# A nanobody against the helical face of CdiI

The nanobody covered a largely helical patch on CdiI, a ribonuclease toxin immunity protein from Burkholderiales. There, a helix with several polar side chains led through a proline-containing loop into an alanine-rich helix. All structures and binding outcomes here were computed, and none was measured in an experiment.

Target sequence: MAPMKSESTQKVDDHTVCTMTTLPFPVCGLDDPHWVVKSFLNYLYQQGALVRALDHITSRNGYAYNDEYCFFPDPSDPDPVYHFEGVAFGIEGTEEVVVTEDQCWCYVRHAANHYLQTTPSDAAVIADLLKRIDPASQL

Starting nanobody: QLQLVESGGGLVQAGGSLRLSCTASGSTDQMGWFRQGPGKEREFVASINVNNGNTYYVDSVKGRFTISRDNAKNTLYLQMNSLKSEDTAVYYCAAFDIINETLDFHWGKGTRVTVSS

This is the structural model for those sequences.
């Protein structure tokens, strides 16, 4: 006798998040090879942690919030986990993906621009953070 | 290149009113006002989303300040009523939009508001 109750199959958050909030990235289509990156940025947005996280990430430092994280390569670190190319994103115990730095900045810009639609009071801070990754900032 | 021209600052007694204006030379997605008081960091005051008309205010000015926009003139207004000495600051118009996913953020030169007791 298999349980057929699927309406509340999950956490209450799933029902609320999918129908009640506008997230930086769509949450459907889990065949996306970069869904971990989008999940991470959506989560930070929902938790009110996006600006603090972007301060670290645009400085090419890692950031972690609960079991979700990103980190950058560091060839000078003796731990070989830091010897790679790109930017790593993961959920502890679940999945990790590595994207290019350009892909990382594309997702970061998208999330930051979405954030500004509803939180314009942080526009000056966001503008300063995005200058760190802007190749045209040179003159 | 987007230009922002502010006007309307001046000296006013506490409890008085001023109206600030800011004219933009081109299209923007959001416009707003920031202020910098003596010895303080620049802080957000109010903004308006050009596309949907939603407004946002810092708590300290709610009920006293009103932001509005004349879309035909590309002009942003800040009506400041019941002014207090703590409202003394240089007020900066700000505008930003997103062009090819690049944030394009601009400041005006500022207009000084002094509230005397």
């Amino acid at each position: 006798m298999a349980p057929m109750k699927s309406e509340s199959t999950q956490k209450v958050d799933d029902h609320t998040v999918c129908t009640m909030t506008t997230l930086p990235f769509p949450v459907c289509g889990l065949d996306d090879p970069h869904w971990v990156v989008k999940s991470f940025l959506n989560y930070l947005y929902q938790q009110g942690a996006l600006v603090r996280a972007l301060d670290h990430i645009t400085s090419r430092n890692g950031y972690a919030y609960n079991d979700e994280y990103c980190f950058f390569p560091d060839p000078s670190d003796p731990d070989p986990v830091y010897h790679f190319e790109g930017v790593a994103f993961g959920i502890e115990g679940t999945e990790e993906v590595v994207v290019t730095e350009d892909q990382c900045w594309c997702y970061v810009r998208h999330a930051a621009n979405h954030y500004l639609q509803t939180t314009p009071s942080d526009a000056a801070v966001i503008a300063d953070l995005l200058k760190r990754i802007d190749p045209a900032s040179q003159l | 290149q987007l230009q922002l021209v502010e006007s309307g600052g001046g000296l006013v007694q506490a409890g008085g009113s001023l109206r600030l204006s800011c004219t933009a030379s081109g299209s923007t997605d959001q416009m707003g006002w920031f202020r910098q008081g003596p010895g303080k960091e620049r802080e957000f005051v109010a903004s308006i989303n050009v596309n949907n008309g939603n407004t946002y205010y810092v708590d300290s000015v709610k009920g006293r300040f009103t932001i509005s926009r004349d879309n035909a003139k590309n002009t942003l207004y800040l009506q400041m009523n019941s002014l207090k000495s703590e409202d003394t600051a240089v007020y900066y118009c700000a505008a930003f939009d997103i062009i090819n996913e690049t944030l394009d953020f601009h400041w005006g030169k500022g207009t000084r508001v002094t509230v005397s007791s």

Numbering is sequential along each chain and follows no antibody scheme. All substitutions were in the binder.

## T to Y at position 102

Tyrosine at 102 ranked better than the start, and this mutant became the working design. The threonine had only grazed target R109, whereas the ring packed against it, a pairing that often suits arginine. That gain apparently outweighed the loss of a hydrogen bond from binder Y56 to the backbone of target Q117.

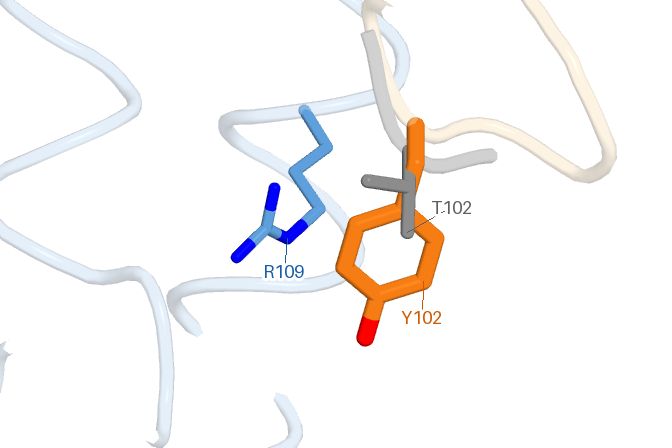
T to Y at position 102 beside target R109, with the old side chain gray, the new orange and target residues blue. These views use one predicted model apiece and draw its polar contacts as dashes; a bond that most other predictions lack is treated as absent in the text.

## F to L at position 105

Leucine at 105 left the ranking essentially unchanged, so F105 stayed. The smaller side chain still met target A124 and A127 but missed A123. Binder F34 also left target A124, while binder Y56 regained its hydrogen bond, perhaps balancing the losses.

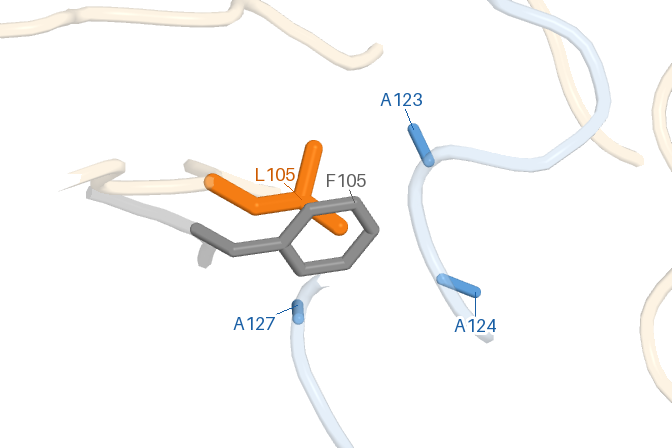
F to L at position 105, with target A123, A124 and A127.

## Y to K at position 102, L to W at 103, F to Y at 105

This triple mutant ranked far worse and could not be placed reliably. Binder L103 had nestled among target L116, I126, A127 and L130, where tryptophan may have been too large. Lysine could also have been repelled by target R109.

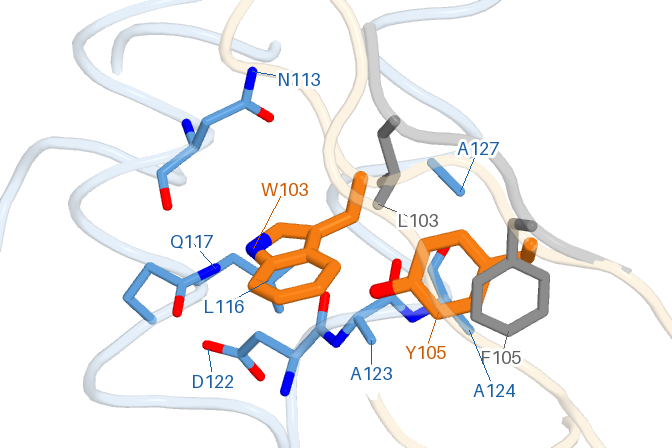
L to W at 103 and F to Y at 105, overlaid on the earlier pose near target L116, A124 and A127.

## F to L at position 96, I to Y at 98

Together these were predicted to weaken binding greatly. Binder F96 had lain against target P120 and A123, and binder I98 against target N113. With no dependable pose for the mutant, neither substitution could be singled out.

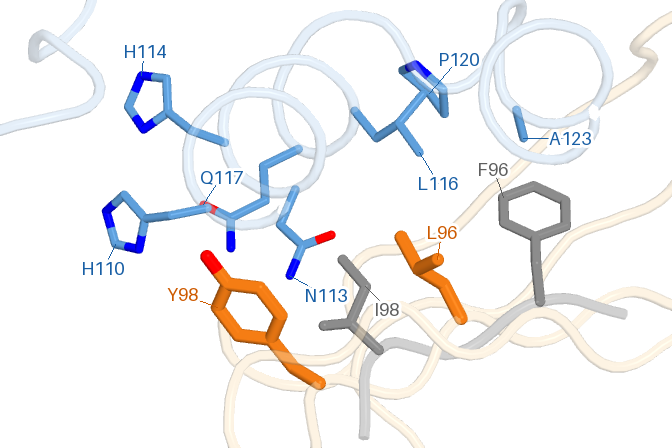
F to L at 96 and I to Y at 98, near target N113, P120 and A123.

## Y to M at position 56, I to T at 98

The pair came out behind in the prediction. Methionine preserved the contact with target P120, and threonine added packing with target L116 and Q117 and a backbone hydrogen bond to the latter. However, binder L103 lost target I126 and A127, and the backbone bond to target N113 passed from binder E101 to N100, suggesting a less favorable seating of the loop.

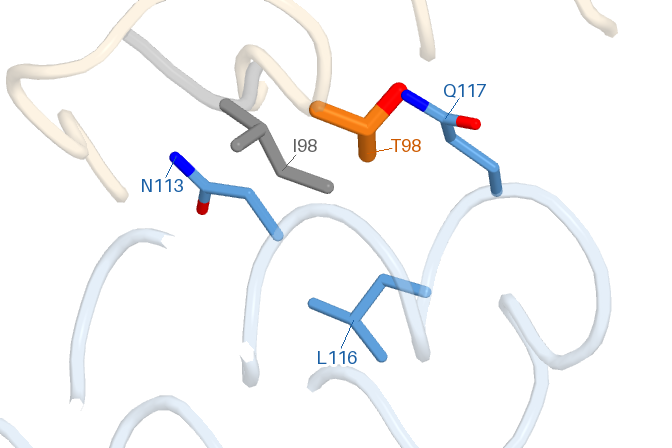
I to T at 98 near target N113, L116 and Q117, with the old binder overlaid on the new pose.

## I to L at position 98, E to Y at 101

This mutant ranked much lower, and its placement was uncertain. Binder E101 had hydrogen-bonded to target H110 and, through its backbone, to target N113. A bulky ring there, or different branching at 98, may have disturbed the fit along that helix.

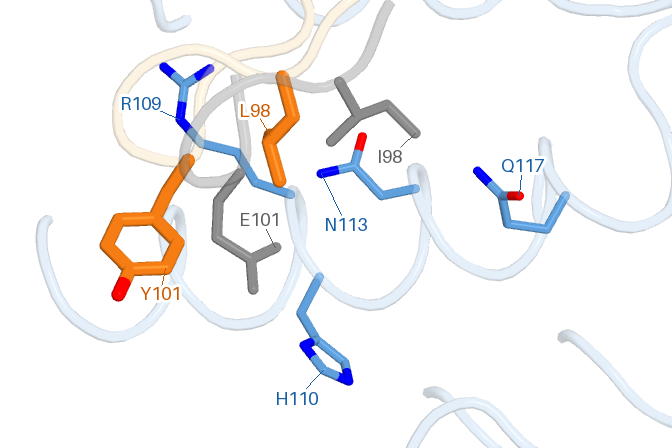
I to L at 98 and E to Y at 101, near target H110 and N113.

## L to F at position 103, F to W at 105

Enlarging both side chains sharply weakened predicted binding, and no convincing pose emerged. The originals had lain side by side on the alanine-rich helix, sharing target A127, so larger rings plausibly crowded each other or the target.

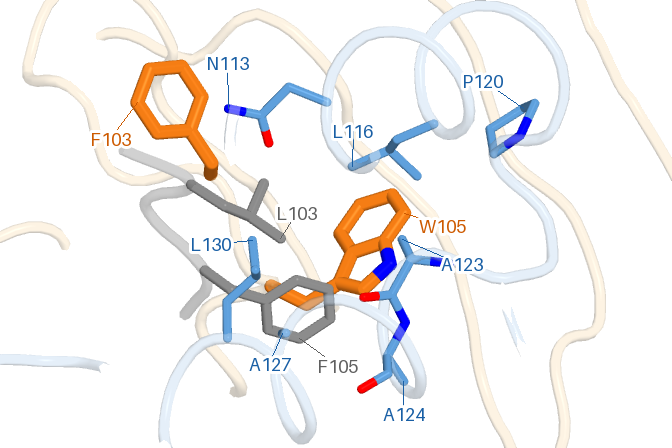
L to F at 103 and F to W at 105, overlaid on the earlier pose near target A123, A127 and L130.

## N to S at position 52, F to Y at 96, E to G at 101

The combination ranked lower, without a trustworthy pose to explain why. Binder N52 had made no consistent target contact. Glycine removed the side chain that had bonded to target H110 and may also have loosened the loop.

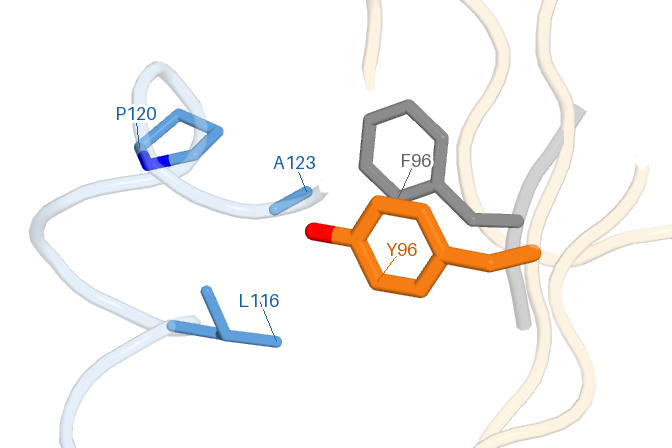
F to Y at 96, with target L116, P120 and A123.

## F to I at position 96, L to Y at 103

These substitutions fell far behind in the prediction and left the binding arrangement unresolved. Tyrosine may have been too bulky or polar for the nonpolar patch around target I126 and L130, though losing the ring at 96 could also have mattered.

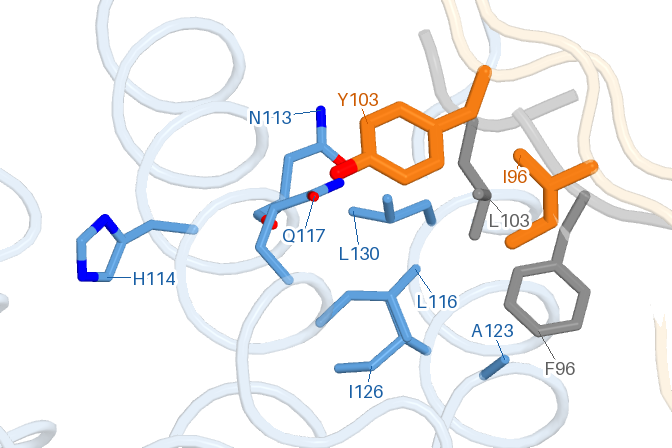
F to I at 96 and L to Y at 103, overlaid on the earlier pose near target A123, I126 and L130.

## Q to W at position 30, S to T at 47

This mutant ranked higher and became the working design. Both old side chains had merely brushed target P120, and both new ones packed against it. Proline stacks well with aromatic rings, and threonine offers an extra methyl group, so either could have helped.

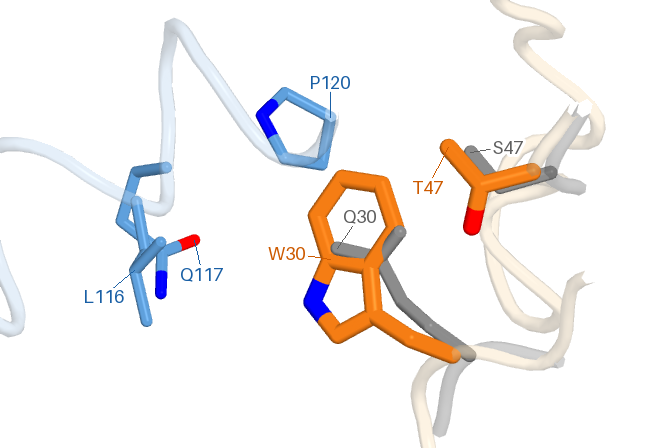
Q to W at 30 and S to T at 47, near target P120.

## I to L at position 98, E to S at 101

Predicted binding was much weaker with this pair, which found no reliable placement. Serine was probably too short to reproduce the glutamate's packing and hydrogen bond with target H110, and leucine again altered the shape facing target N113.

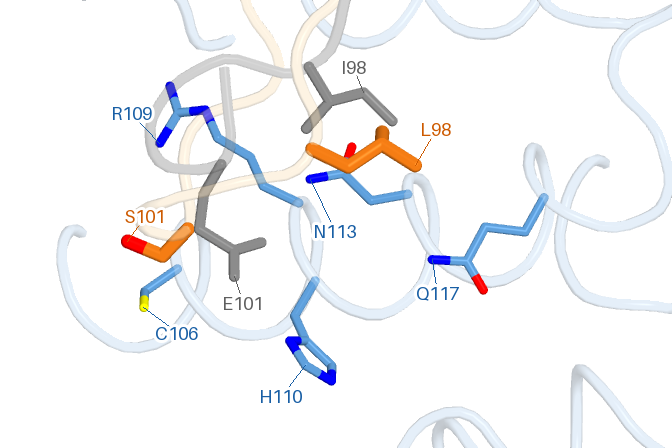
I to L at 98 and E to S at 101, near target H110 and N113.

## F to Y at position 96, D to N at 97, E to N at 101

These three came out ahead in the prediction and were carried forward. Binder Y96 kept target A123 and added L116. Binder N101 hydrogen-bonded to the backbone of target C106 and H110, packed against R109 and H110, and retained its backbone bond to N113. Position 97 had no lasting contact before or after, so the visible gains lay at 96 and 101.

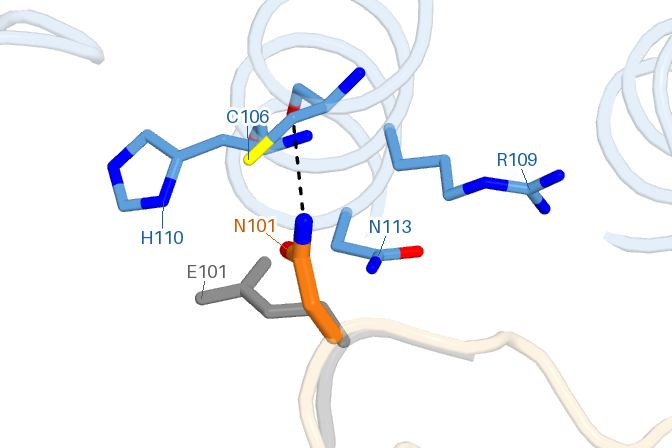
E to N at 101, with target C106, R109, H110 and N113.

## N to L at position 101, L to V at 103, F to L at 105

The mutant ranked far worse, and contacts thinned at all three sites. Binder L101 lost the bonds to target C106 and H110, binder V103 only skimmed the nonpolar patch, and binder L105 reached just target A127. Leucine at 105 had earlier been tolerated alone, which pointed toward the other substitutions or the combination.

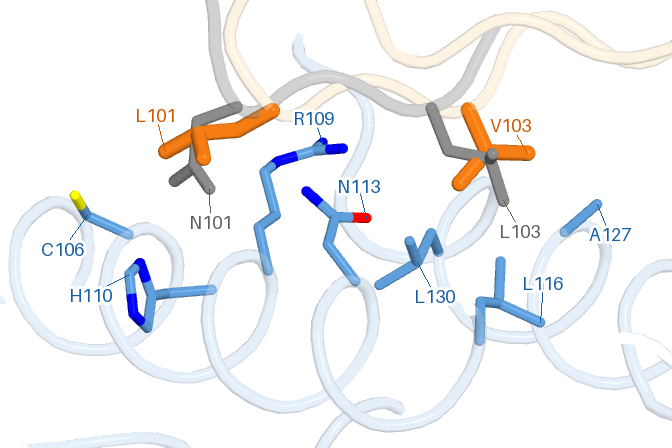
N to L at 101 and L to V at 103, near target R109, H110, L116 and L130.

## I to L at position 98, Y to E at 102

This pair ranked much lower and gave no credible pose. Glutamate might have paired with target R109, but it removed the ring that had packed there. Leucine at 98 was again a suspect, although never tested alone.

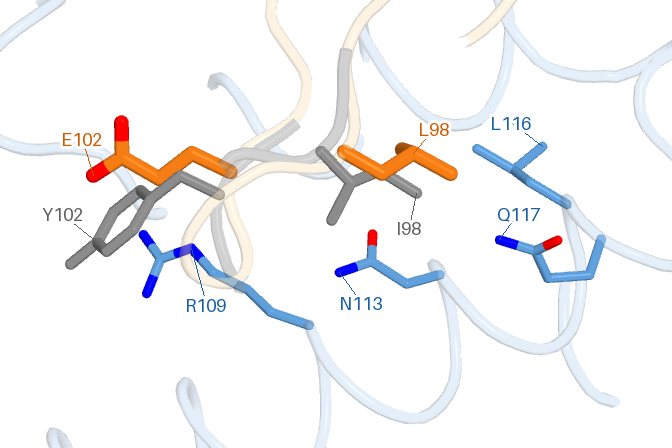
I to L at 98 and Y to E at 102, near target R109 and N113.

## T to S at position 47, N to I at 101

These substitutions were predicted to strengthen binding, and both were kept. Binder I101 traded its bonds to target C106 and H110 for packing against C106 and R109, preserving the backbone bond to N113. Binder W30 gained target A123, and binder Y56 gained target S121. Yet binder S47 scarcely reached target P120, and binder L103 lost target L116, I126 and L130, so the contacts only partly explained the result.

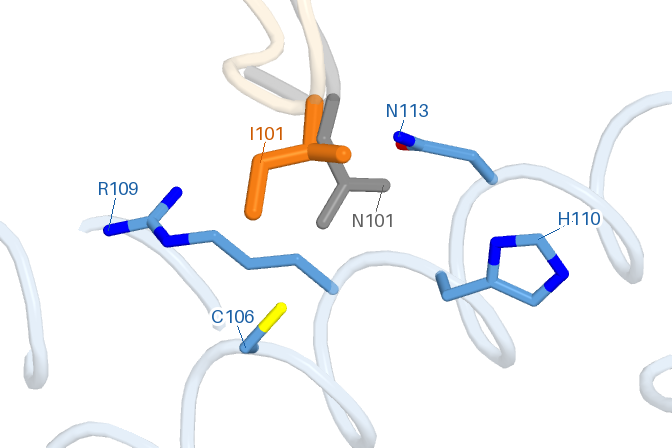
N to I at 101, with target C106, R109, H110 and N113.

## What the predictions favored

That last mutant was the best overall, ranking far above the start with a confidently predicted interface. It differed from the start by carrying W30, Y96, N97, I101 and Y102.

Final nanobody: QLQLVESGGGLVQAGGSLRLSCTASGSTDWMGWFRQGPGKEREFVASINVNNGNTYYVDSVKGRFTISRDNAKNTLYLQMNSLKSEDTAVYYCAAYNIINIYLDFHWGKGTRVTVSS

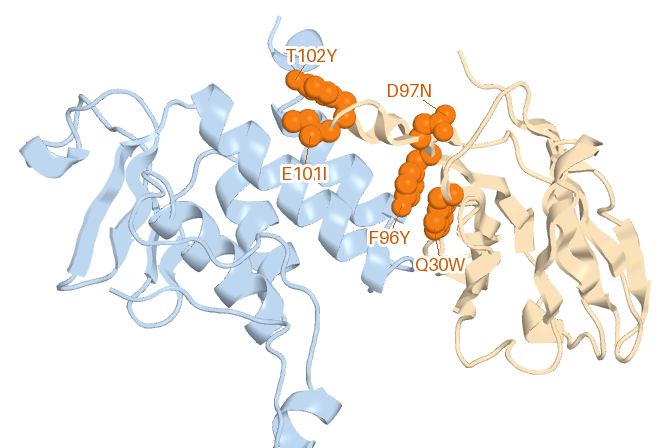
The final complex, with the target pale blue, the binder pale orange and side chains changed from the start as orange spheres.

The predictions favored broad aromatic coverage: binder W30 and Y56 on target P120, binder F44 on target S121, binder Y96 on target L116 and A123, and binder F34, F105 and W107 around target A124.

Along the more polar helix, they favored tyrosine at 102 against target R109, isoleucine at 98 against target N113, and a backbone hydrogen bond from 101 to that same asparagine. Position 101 needed no charge, since asparagine and isoleucine each appeared in improved mutants.

The changes to avoid were replacing binder I98, even with leucine, and making binder L103 smaller or aromatic. Every such mutant ranked lower, though each also carried other substitutions.